User: The target is a Burkholderiaceae lysozyme, or possibly one domain of it: MKYSKQALDLAKEFEAASAPVLTAYKPFPTDPWTIGWGHTKAVHEHMTCTPEQAIEFLEEDLADAQNYVNLFVKIGISQDEFDALVDFVLNVGPTAFYHSTMLRLLNENDIDGAIDEFDKWDKSAGHVVAGLLRRREAERALFAQGAAPAGEHAPEPEAQS

The starting design is a 63-residue minibinder: MSLSYSDIDFDVLSDRQFEAFLQWVDAMNGDVSAEEVRETIDELLEADDDDLEAVARRRAARR

Predicted starting complex, target first:
């Protein structure tokens, strides 16, 4: 599946709440070089970007996140469910997603259980972050909008027109 | 039977092997077949930990 404008708009809503970082930095000494809104792919010391390039990096990161959702989700899901998961993976990363209770429940076709997991991802460094909770609530709402009642998910994707 | 990713067990990979696998997926821009995924997993399982990044780079250098 490919992410839609819904995933892009959701990511921009929460990333544009802060200015992008225009000069590469390390959040902590052991972290990779980071630019824009958390972009690390092919980033090196002294790298710079424009605000427009930060958006392009965000679109690249959404594309990577969609690839991880396609790799790890084993059931058929709606476009709304997919877009919500893409924003989730963009924000929390593929390793955390792969090991998540959310993914396990989703792959067991426990859609209601997966919905309930979103709000639990509201912490940074052990502290609740209100901005993360708002993002989780927006992702959960989009996911739940696309969710069918339990047992209605098919193994194959929706047909194209 | 199935040719999709749904038959692939990523739990066979150690944490270091999984990170190298993700580096390969990123380098391919997600343009990976189920066959290529299985082959990359098999190669990572056989490699020494010191060679994992080299495996990811070598497989990504394919066109």
């Amino acid at each position: 599946m490919k992410y839609s404008k819904q995933a892009l708009d959701l990511a921009k809503e929460f990333e544009a709440a802060s200015a992008p970082v225009l000069t590469a930095y390390k959040p902590f000494p052991t972290d990779p070089w980071t630019i824009g809104w958390g972009h690390t792919k092919a980033v090196h010391e002294h790298m710079t970007c424009t605000p427009e390039q930060a958006i392009e990096f965000l679109e690249e990161d959404l594309a990577d996140a969609q690839n991880y959702v396609n790799l790890f989700v084993k059931i058929g899901i709606s476009q709304d469910e997919f877009d919500a998961l893409v924003d989730f993976v963009l924000n929390v990363g593929p390793t955390a997603f792969y090991h998540s209770t959310m993914l396990r429940l989703l792959n067991e076709n426990d859609i209601d259980g997966a919905i309930d997991e979103f709000d639990k991802w509201d912490k940074s460094a052990g502290h609740v972050v209100a901005g993360l909770l708002r993002r989780r609530e927006a992702e959960r709402a989009l996911f739940a909008q696309g969710a069918a009642p339990a047992g209605e998910h098919a193994p194959e994707p929706e047909a194209q027109s | 039977m199935s040719l999709s990713y749904s038959d692939i067990d990523f739990d066979v990979l150690s944490d270091r092997q999984f990170e190298a696998f993700l580096q390969w997926v990123d380098a391919m821009n997600g343009d990976v077949s189920a066959e290529e995924v299985r082959e990359t997993i098999d190669e990572l399982l056989e490699a020494d930990d010191d060679d994992l990044e080299a495996v990811a780079r070598r497989r990504a250098a394919r066109r």

How does it sit?

Reply: Every structure and binding verdict here comes from prediction, not measurement. The binder's first helix and flanking loops cover the target's helical residues Tyr68, Leu71, Phe72, Pro94, Thr95 and Tyr98. Binder residues Tyr5, Phe10, Phe18, Phe21, Leu22 and Val25 supply nonpolar packing, with hydrogen bonds around them. This design is the first incumbent, and each round modifies the incumbent of the moment.

User: Binder Leu22, in the helix, packs against target Tyr68 and Pro94. What does p.Leu22Met do?

Reply: Predicted affinity is lower. Methionine also reaches target Phe72, but binder Glu19 loses its hydrogen bond to target Thr95. The flexible chain may fit less snugly than branched leucine.

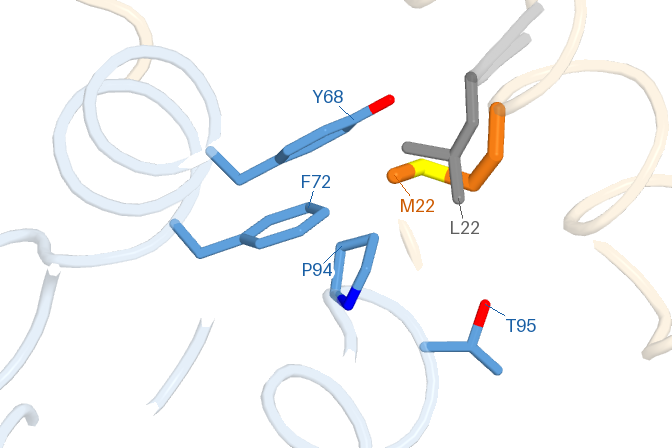
Replacement p.Leu22Met by target Tyr68, Phe72, Pro94 and Thr95, with the old side chain gray, the new orange and the target's residues blue. In every panel, a dashed line is a polar contact in that particular model; the text goes by what most predictions agree on, which may be fewer bonds.

User: Binder loop residue Ser6 rests against target Lys74. What about p.Ser6Asp?

Reply: The calculation sees little difference, so serine stays. Aspartate makes a backbone hydrogen bond to Lys74 but no salt bridge, and the binder's Glu19 bond is lost, perhaps offsetting it.

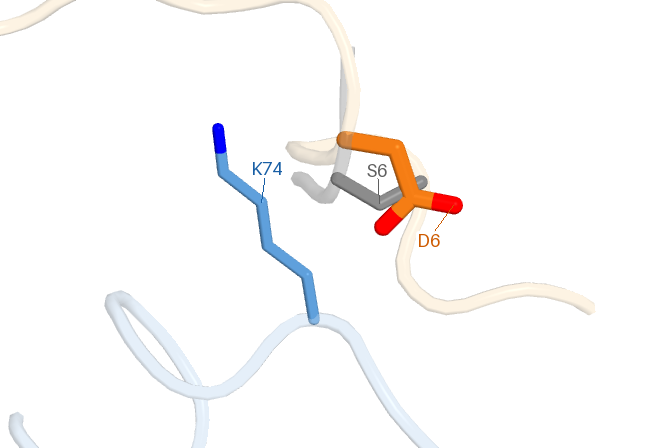
Replacement p.Ser6Asp beside target Lys74.

User: And p.Ser6Gln with p.Phe21Tyr, where the binder's helical Phe21 touches target Leu71?

Reply: The pair is strongly disfavored by the calculation, and no reliable pose emerges. A hydroxyl may suit the nonpolar Leu71 contact poorly, but neither replacement is tested alone.

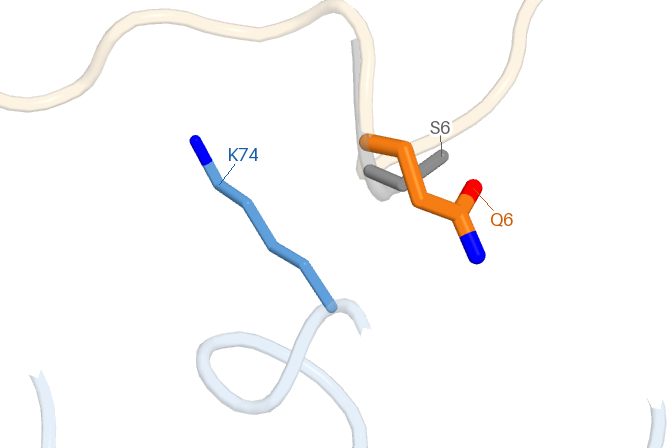
Replacement p.Ser6Gln near target Lys74, overlaid on the earlier pose.

User: Binder loop residue Asp11 hydrogen-bonds to target Tyr98 through side chain and backbone. How does p.Asp11Leu fare?

Reply: Predicted affinity is far lower, and the binder's placement becomes uncertain. Leucine's side chain cannot hydrogen-bond, so it probably removes a polar anchor.

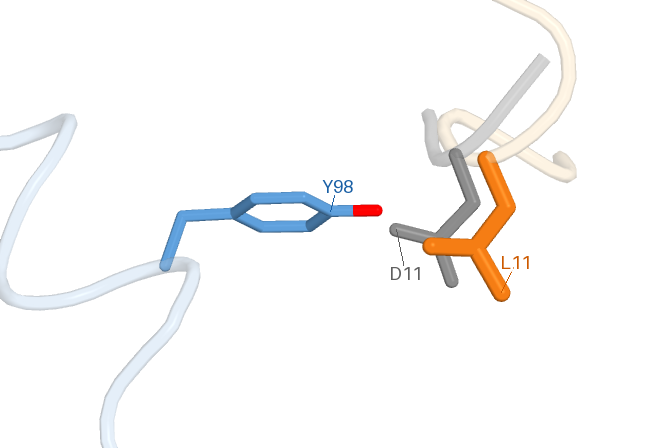
Replacement p.Asp11Leu near target Tyr98.

User: What about p.Asp11Asn with p.Phe18Lys? The binder's helical Phe18 lies against target Phe72, Thr95 and Tyr98.

Reply: The calculation heavily disfavors this, giving no dependable pose. Lysine would put charge into an aromatic cluster, while asparagine removes the carboxylate. Either could be responsible.

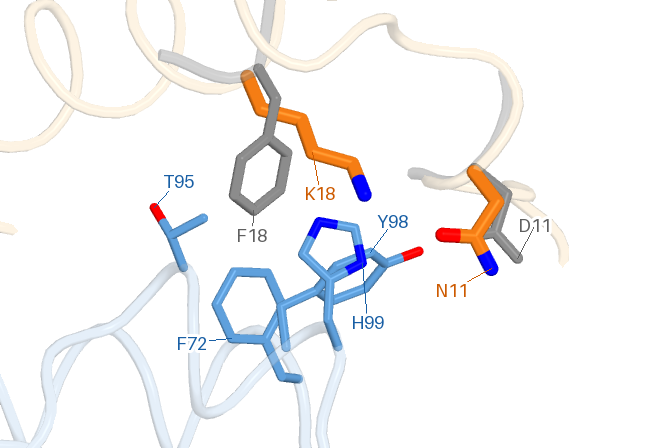
Replacements p.Phe18Lys and p.Asp11Asn near target Phe72, Thr95 and Tyr98, overlaid on the earlier pose.

User: Binder loop residue Tyr5 contacts target Asn70 and Leu71. Suppose p.Tyr5Gln accompanies p.Asp11Val?

Reply: Predicted affinity falls sharply, with no trustworthy pose. Valine, like leucine, lacks a polar group for target Tyr98, which might suffice; the cost of losing the ring cannot be separated out.

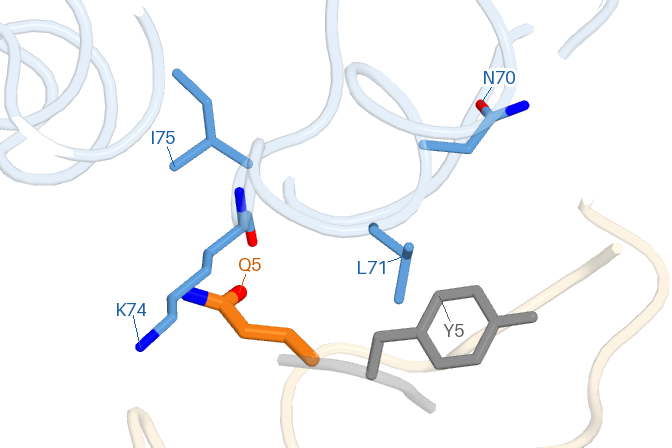
Replacement p.Tyr5Gln near target Asn70 and Leu71, overlaid on the earlier pose.

User: The binder's helical Asp26 hydrogen-bonds to target Tyr68 and sits near target Asp64. What happens with p.Asp26Arg?

Reply: It is favored by the calculation and becomes the incumbent. Arginine hydrogen-bonds to target Thr40, leans on target Lys41 and forms a backbone hydrogen bond with it. Binder Leu22 also gains target Phe72. Relieving repulsion with Asp64 and reaching the target's loop probably both help.

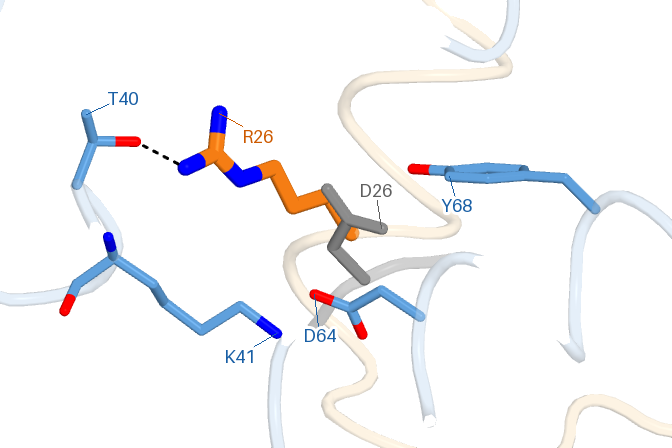
Replacement p.Asp26Arg among target Thr40, Lys41, Asp64 and Tyr68.

User: Binder Leu22 now touches target Tyr68, Phe72 and Pro94, and binder loop residue Asn29 hydrogen-bonds to target Lys41. What of p.Leu22Gln with p.Asn29Glu?

Reply: Predicted affinity is much lower, and the pose is unresolved. Burying a polar amide in that nonpolar patch is plausibly costly, though glutamate may contribute.

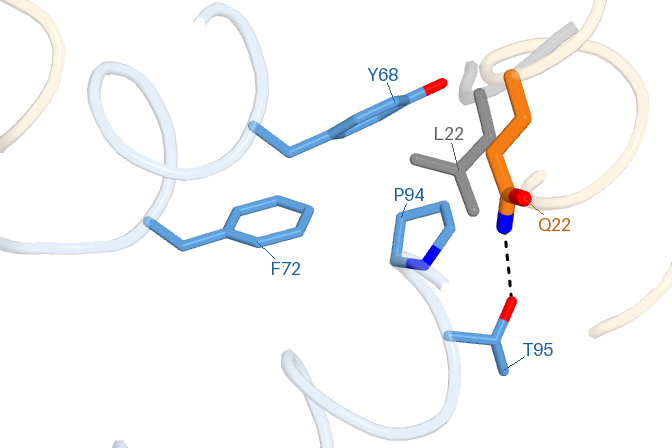
Replacement p.Leu22Gln near target Tyr68, Phe72, Pro94 and Thr95.

User: In the incumbent, Ser6 only grazes target Lys74. Does p.Ser6Ala matter?

Reply: Predicted affinity is essentially unchanged, and the incumbent stays. Alanine settles against Lys74, suggesting the hydroxyl is dispensable.

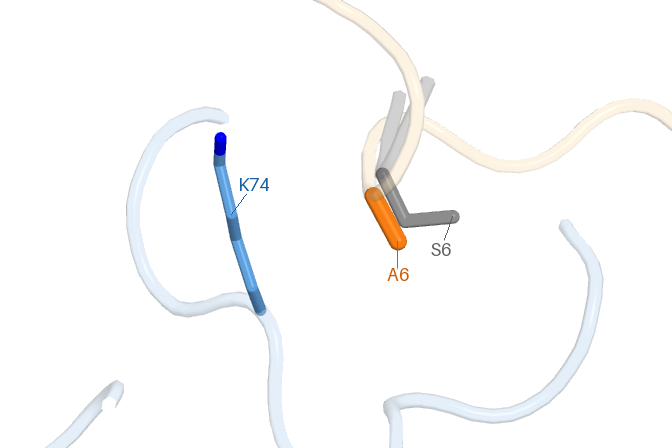
Replacement p.Ser6Ala beside target Lys74.

User: What about p.Phe18Met with p.Leu22Phe? Binder Phe18 currently touches target Phe72 and Tyr98, and Leu22 holds its patch.

Reply: This is disfavored by the calculation. Methionine keeps only Tyr98, while the new phenylalanine adds target Thr95. Binder Glu19 and Arg26 lose their bonds to target Thr95 and Thr40. Moving the ring may disturb the helix's seating, but neither replacement can be singled out.

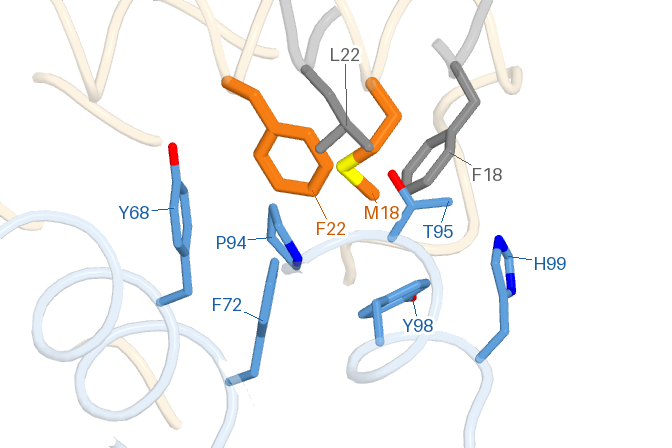
Replacements p.Leu22Phe and p.Phe18Met by target Tyr68, Phe72, Pro94, Thr95 and Tyr98.

User: And p.Asn29Gly alone, at the binder residue bonded to target Lys41?

Reply: Predicted affinity drops. Glycine makes a backbone hydrogen bond to target Asn67, and binder Ser6 gains one to target Lys74, but positions 26 and 29 both lose their hydrogen bonds to the Thr40–Lys41 loop of the target. Asparagine likely steadies this edge.

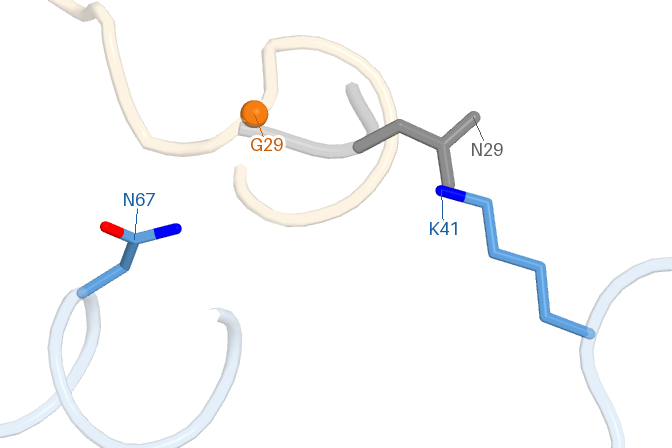
Replacement p.Asn29Gly near target Lys41 and Asn67.

User: The binder's helical Glu19 hydrogen-bonds to target Thr95. How about p.Glu19Arg?

Reply: The calculation disfavors it. Arginine finds no lasting contact, although binder Asp11 gains packing against target Tyr98. The threonine hydroxyl seems to prefer an acceptor such as carboxylate.

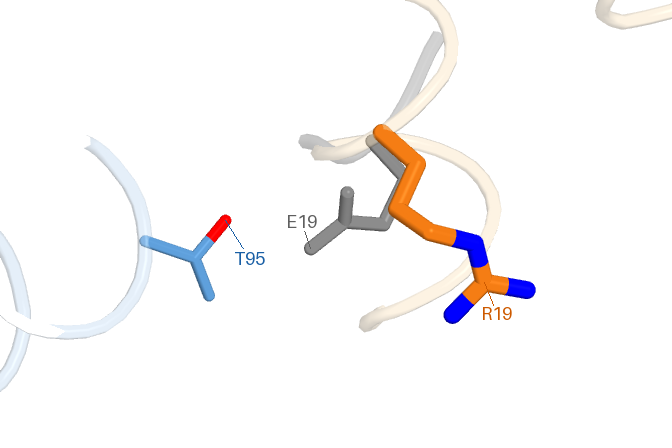
Replacement p.Glu19Arg near target Thr95.

User: Binder loop residue Ile8 has a backbone hydrogen bond to target Lys74. What if p.Ile8Trp joins p.Glu19His at the Thr95 contact?

Reply: Predicted affinity is far lower. Neither new residue holds a steady contact. Binder Phe10 and Asp11 gain interactions with target Tyr98, but binder Leu22 loses target Phe72 and Arg26 loses its hydrogen bonds. The binder may shift, with each replacement's share unclear.

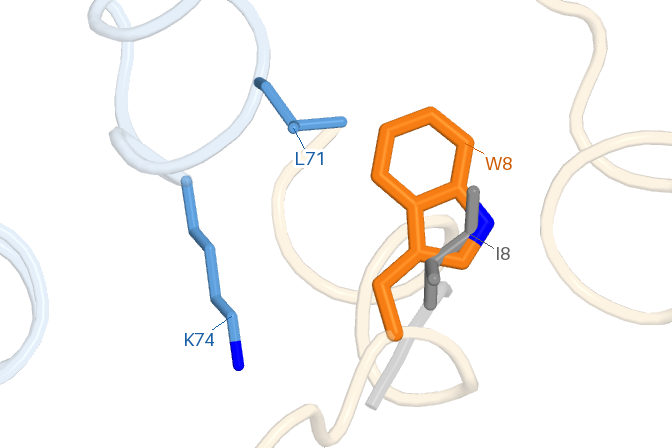
Replacement p.Ile8Trp near target Leu71 and Lys74.

User: Binder Gly30, in the loop after the helix, makes a backbone hydrogen bond to target Asn67. What does p.Gly30Tyr do?

Reply: It is strongly disfavored by the calculation. Tyrosine packs against target Asp64, Asn67 and Tyr68, yet the binder's Leu22, Arg26 and Asn29 lose target Phe72, Thr40 and Lys41, respectively. The ring probably displaces its neighbors, or the turn needs glycine's backbone freedom.

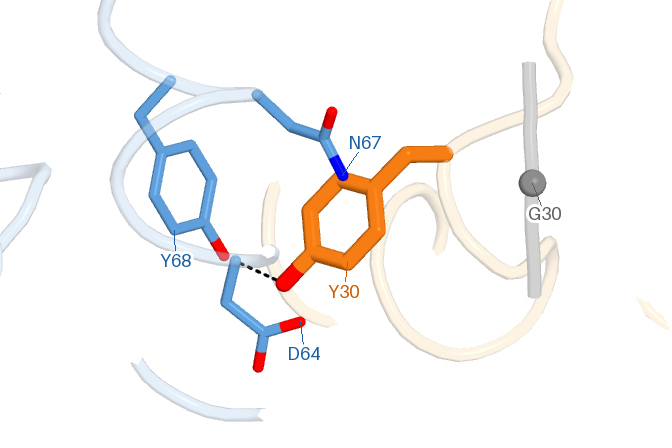
Replacement p.Gly30Tyr by target Asp64, Asn67 and Tyr68, with the old binder overlaid on the new pose.

User: What about p.Tyr5Pro, where the binder's ring meets target Asn70 and Leu71?

Reply: Predicted affinity plunges, leaving no credible pose. Proline both removes the ring and constrains the backbone, either of which could unseat this loop.

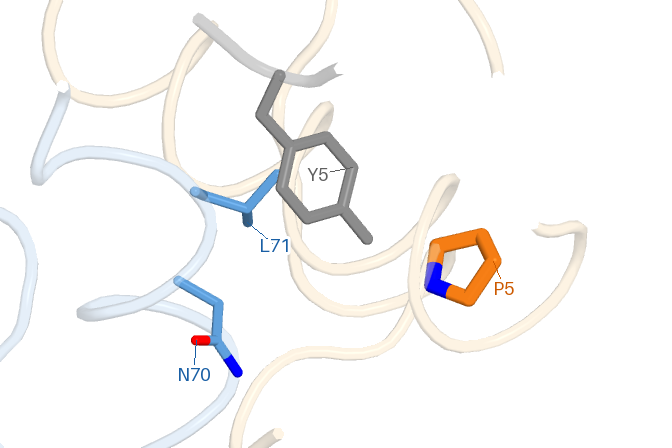
Replacement p.Tyr5Pro near target Asn70 and Leu71, overlaid on the earlier pose.

User: Binder loop residues Ser6 and Val32 just brush target Lys74 and Leu71, respectively. What about p.Ser6Ala with p.Val32Met?

Reply: Predicted affinity is higher, and both enter the incumbent. Alanine packs against Lys74, methionine still only skims Leu71, and binder Ile8 loses its backbone bond. Since alanine alone is neutral, methionine or the combination seems responsible, but the contacts do not explain why.

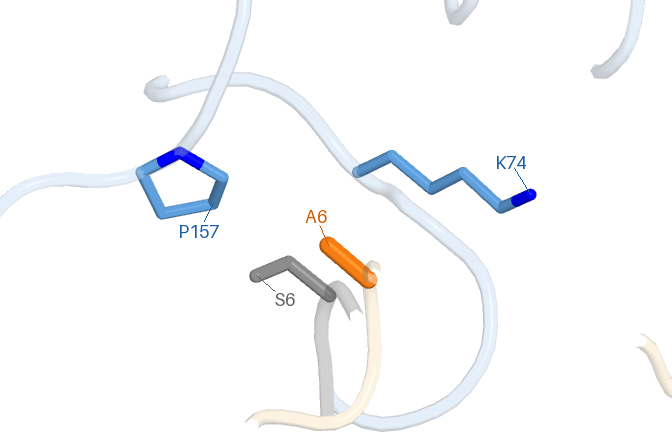
Replacement p.Ser6Ala near target Lys74 and Pro157.

User: Binder loop residue Ser2 has no persistent target contact. What does p.Ser2Glu change?

Reply: The calculation is indifferent, so serine stays. Glutamate also makes no lasting contact, which probably explains the result.

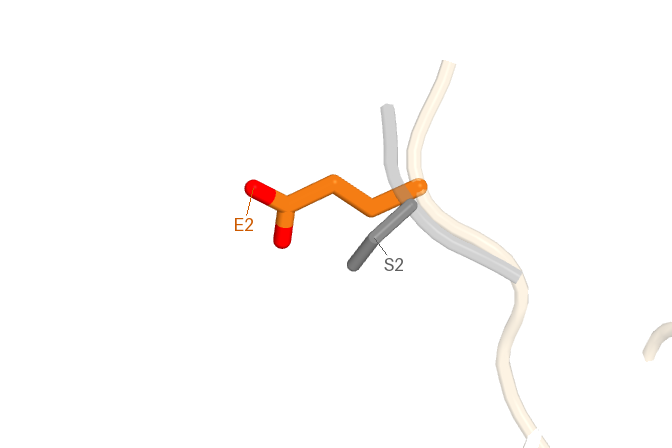
Replacement p.Ser2Glu, with no target residue close enough to draw.

User: Which design comes out best overall, and what does this target want?

Reply: The best carries p.Ser6Ala, p.Asp26Arg and p.Val32Met: MSLSYADIDFDVLSDRQFEAFLQWVRAMNGDMSAEEVRETIDELLEADDDDLEAVARRRAARR

Its predicted affinity is far above the starting design's, and its modelled interface is confident. In this model, binder Arg26 forms a salt bridge with target Asp64 in place of its earlier loop contacts, and binder Asn29 makes a backbone hydrogen bond to target Asn67.

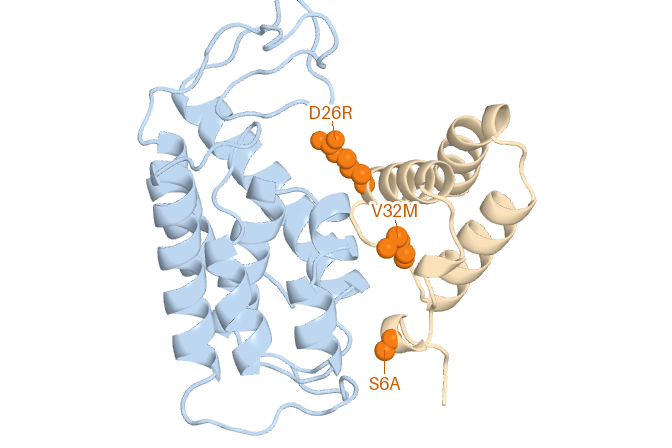
The final complex, with the target pale blue, the binder pale orange and side chains that differ from the start as orange spheres.

The predictions favor a nonpolar center over target Tyr68, Leu71, Phe72, Pro94 and Tyr98, supplied by the binder's aromatic Tyr5, Phe10, Phe18 and Phe21 and aliphatic Leu22 and Val25. Phe10 and Val25 are never varied, and Phe18 and Phe21 only in pairs, so their case rests mainly on contacts.

Around that center, the predictions favor binder Asp11 for target Tyr98, Glu19 for target Thr95, and Arg26 rather than an acid near target Asp64, followed by Asn29 and a compact Gly30. Binder positions 2 and 6 tolerate some change, and Met32 is favored alongside Ala6. They disfavor proline at binder position 5, a nonpolar side chain at 11, arginine at 19, methionine at 22, glycine at 29, bulk at 30 and, less certainly, polar or charged groups in the center.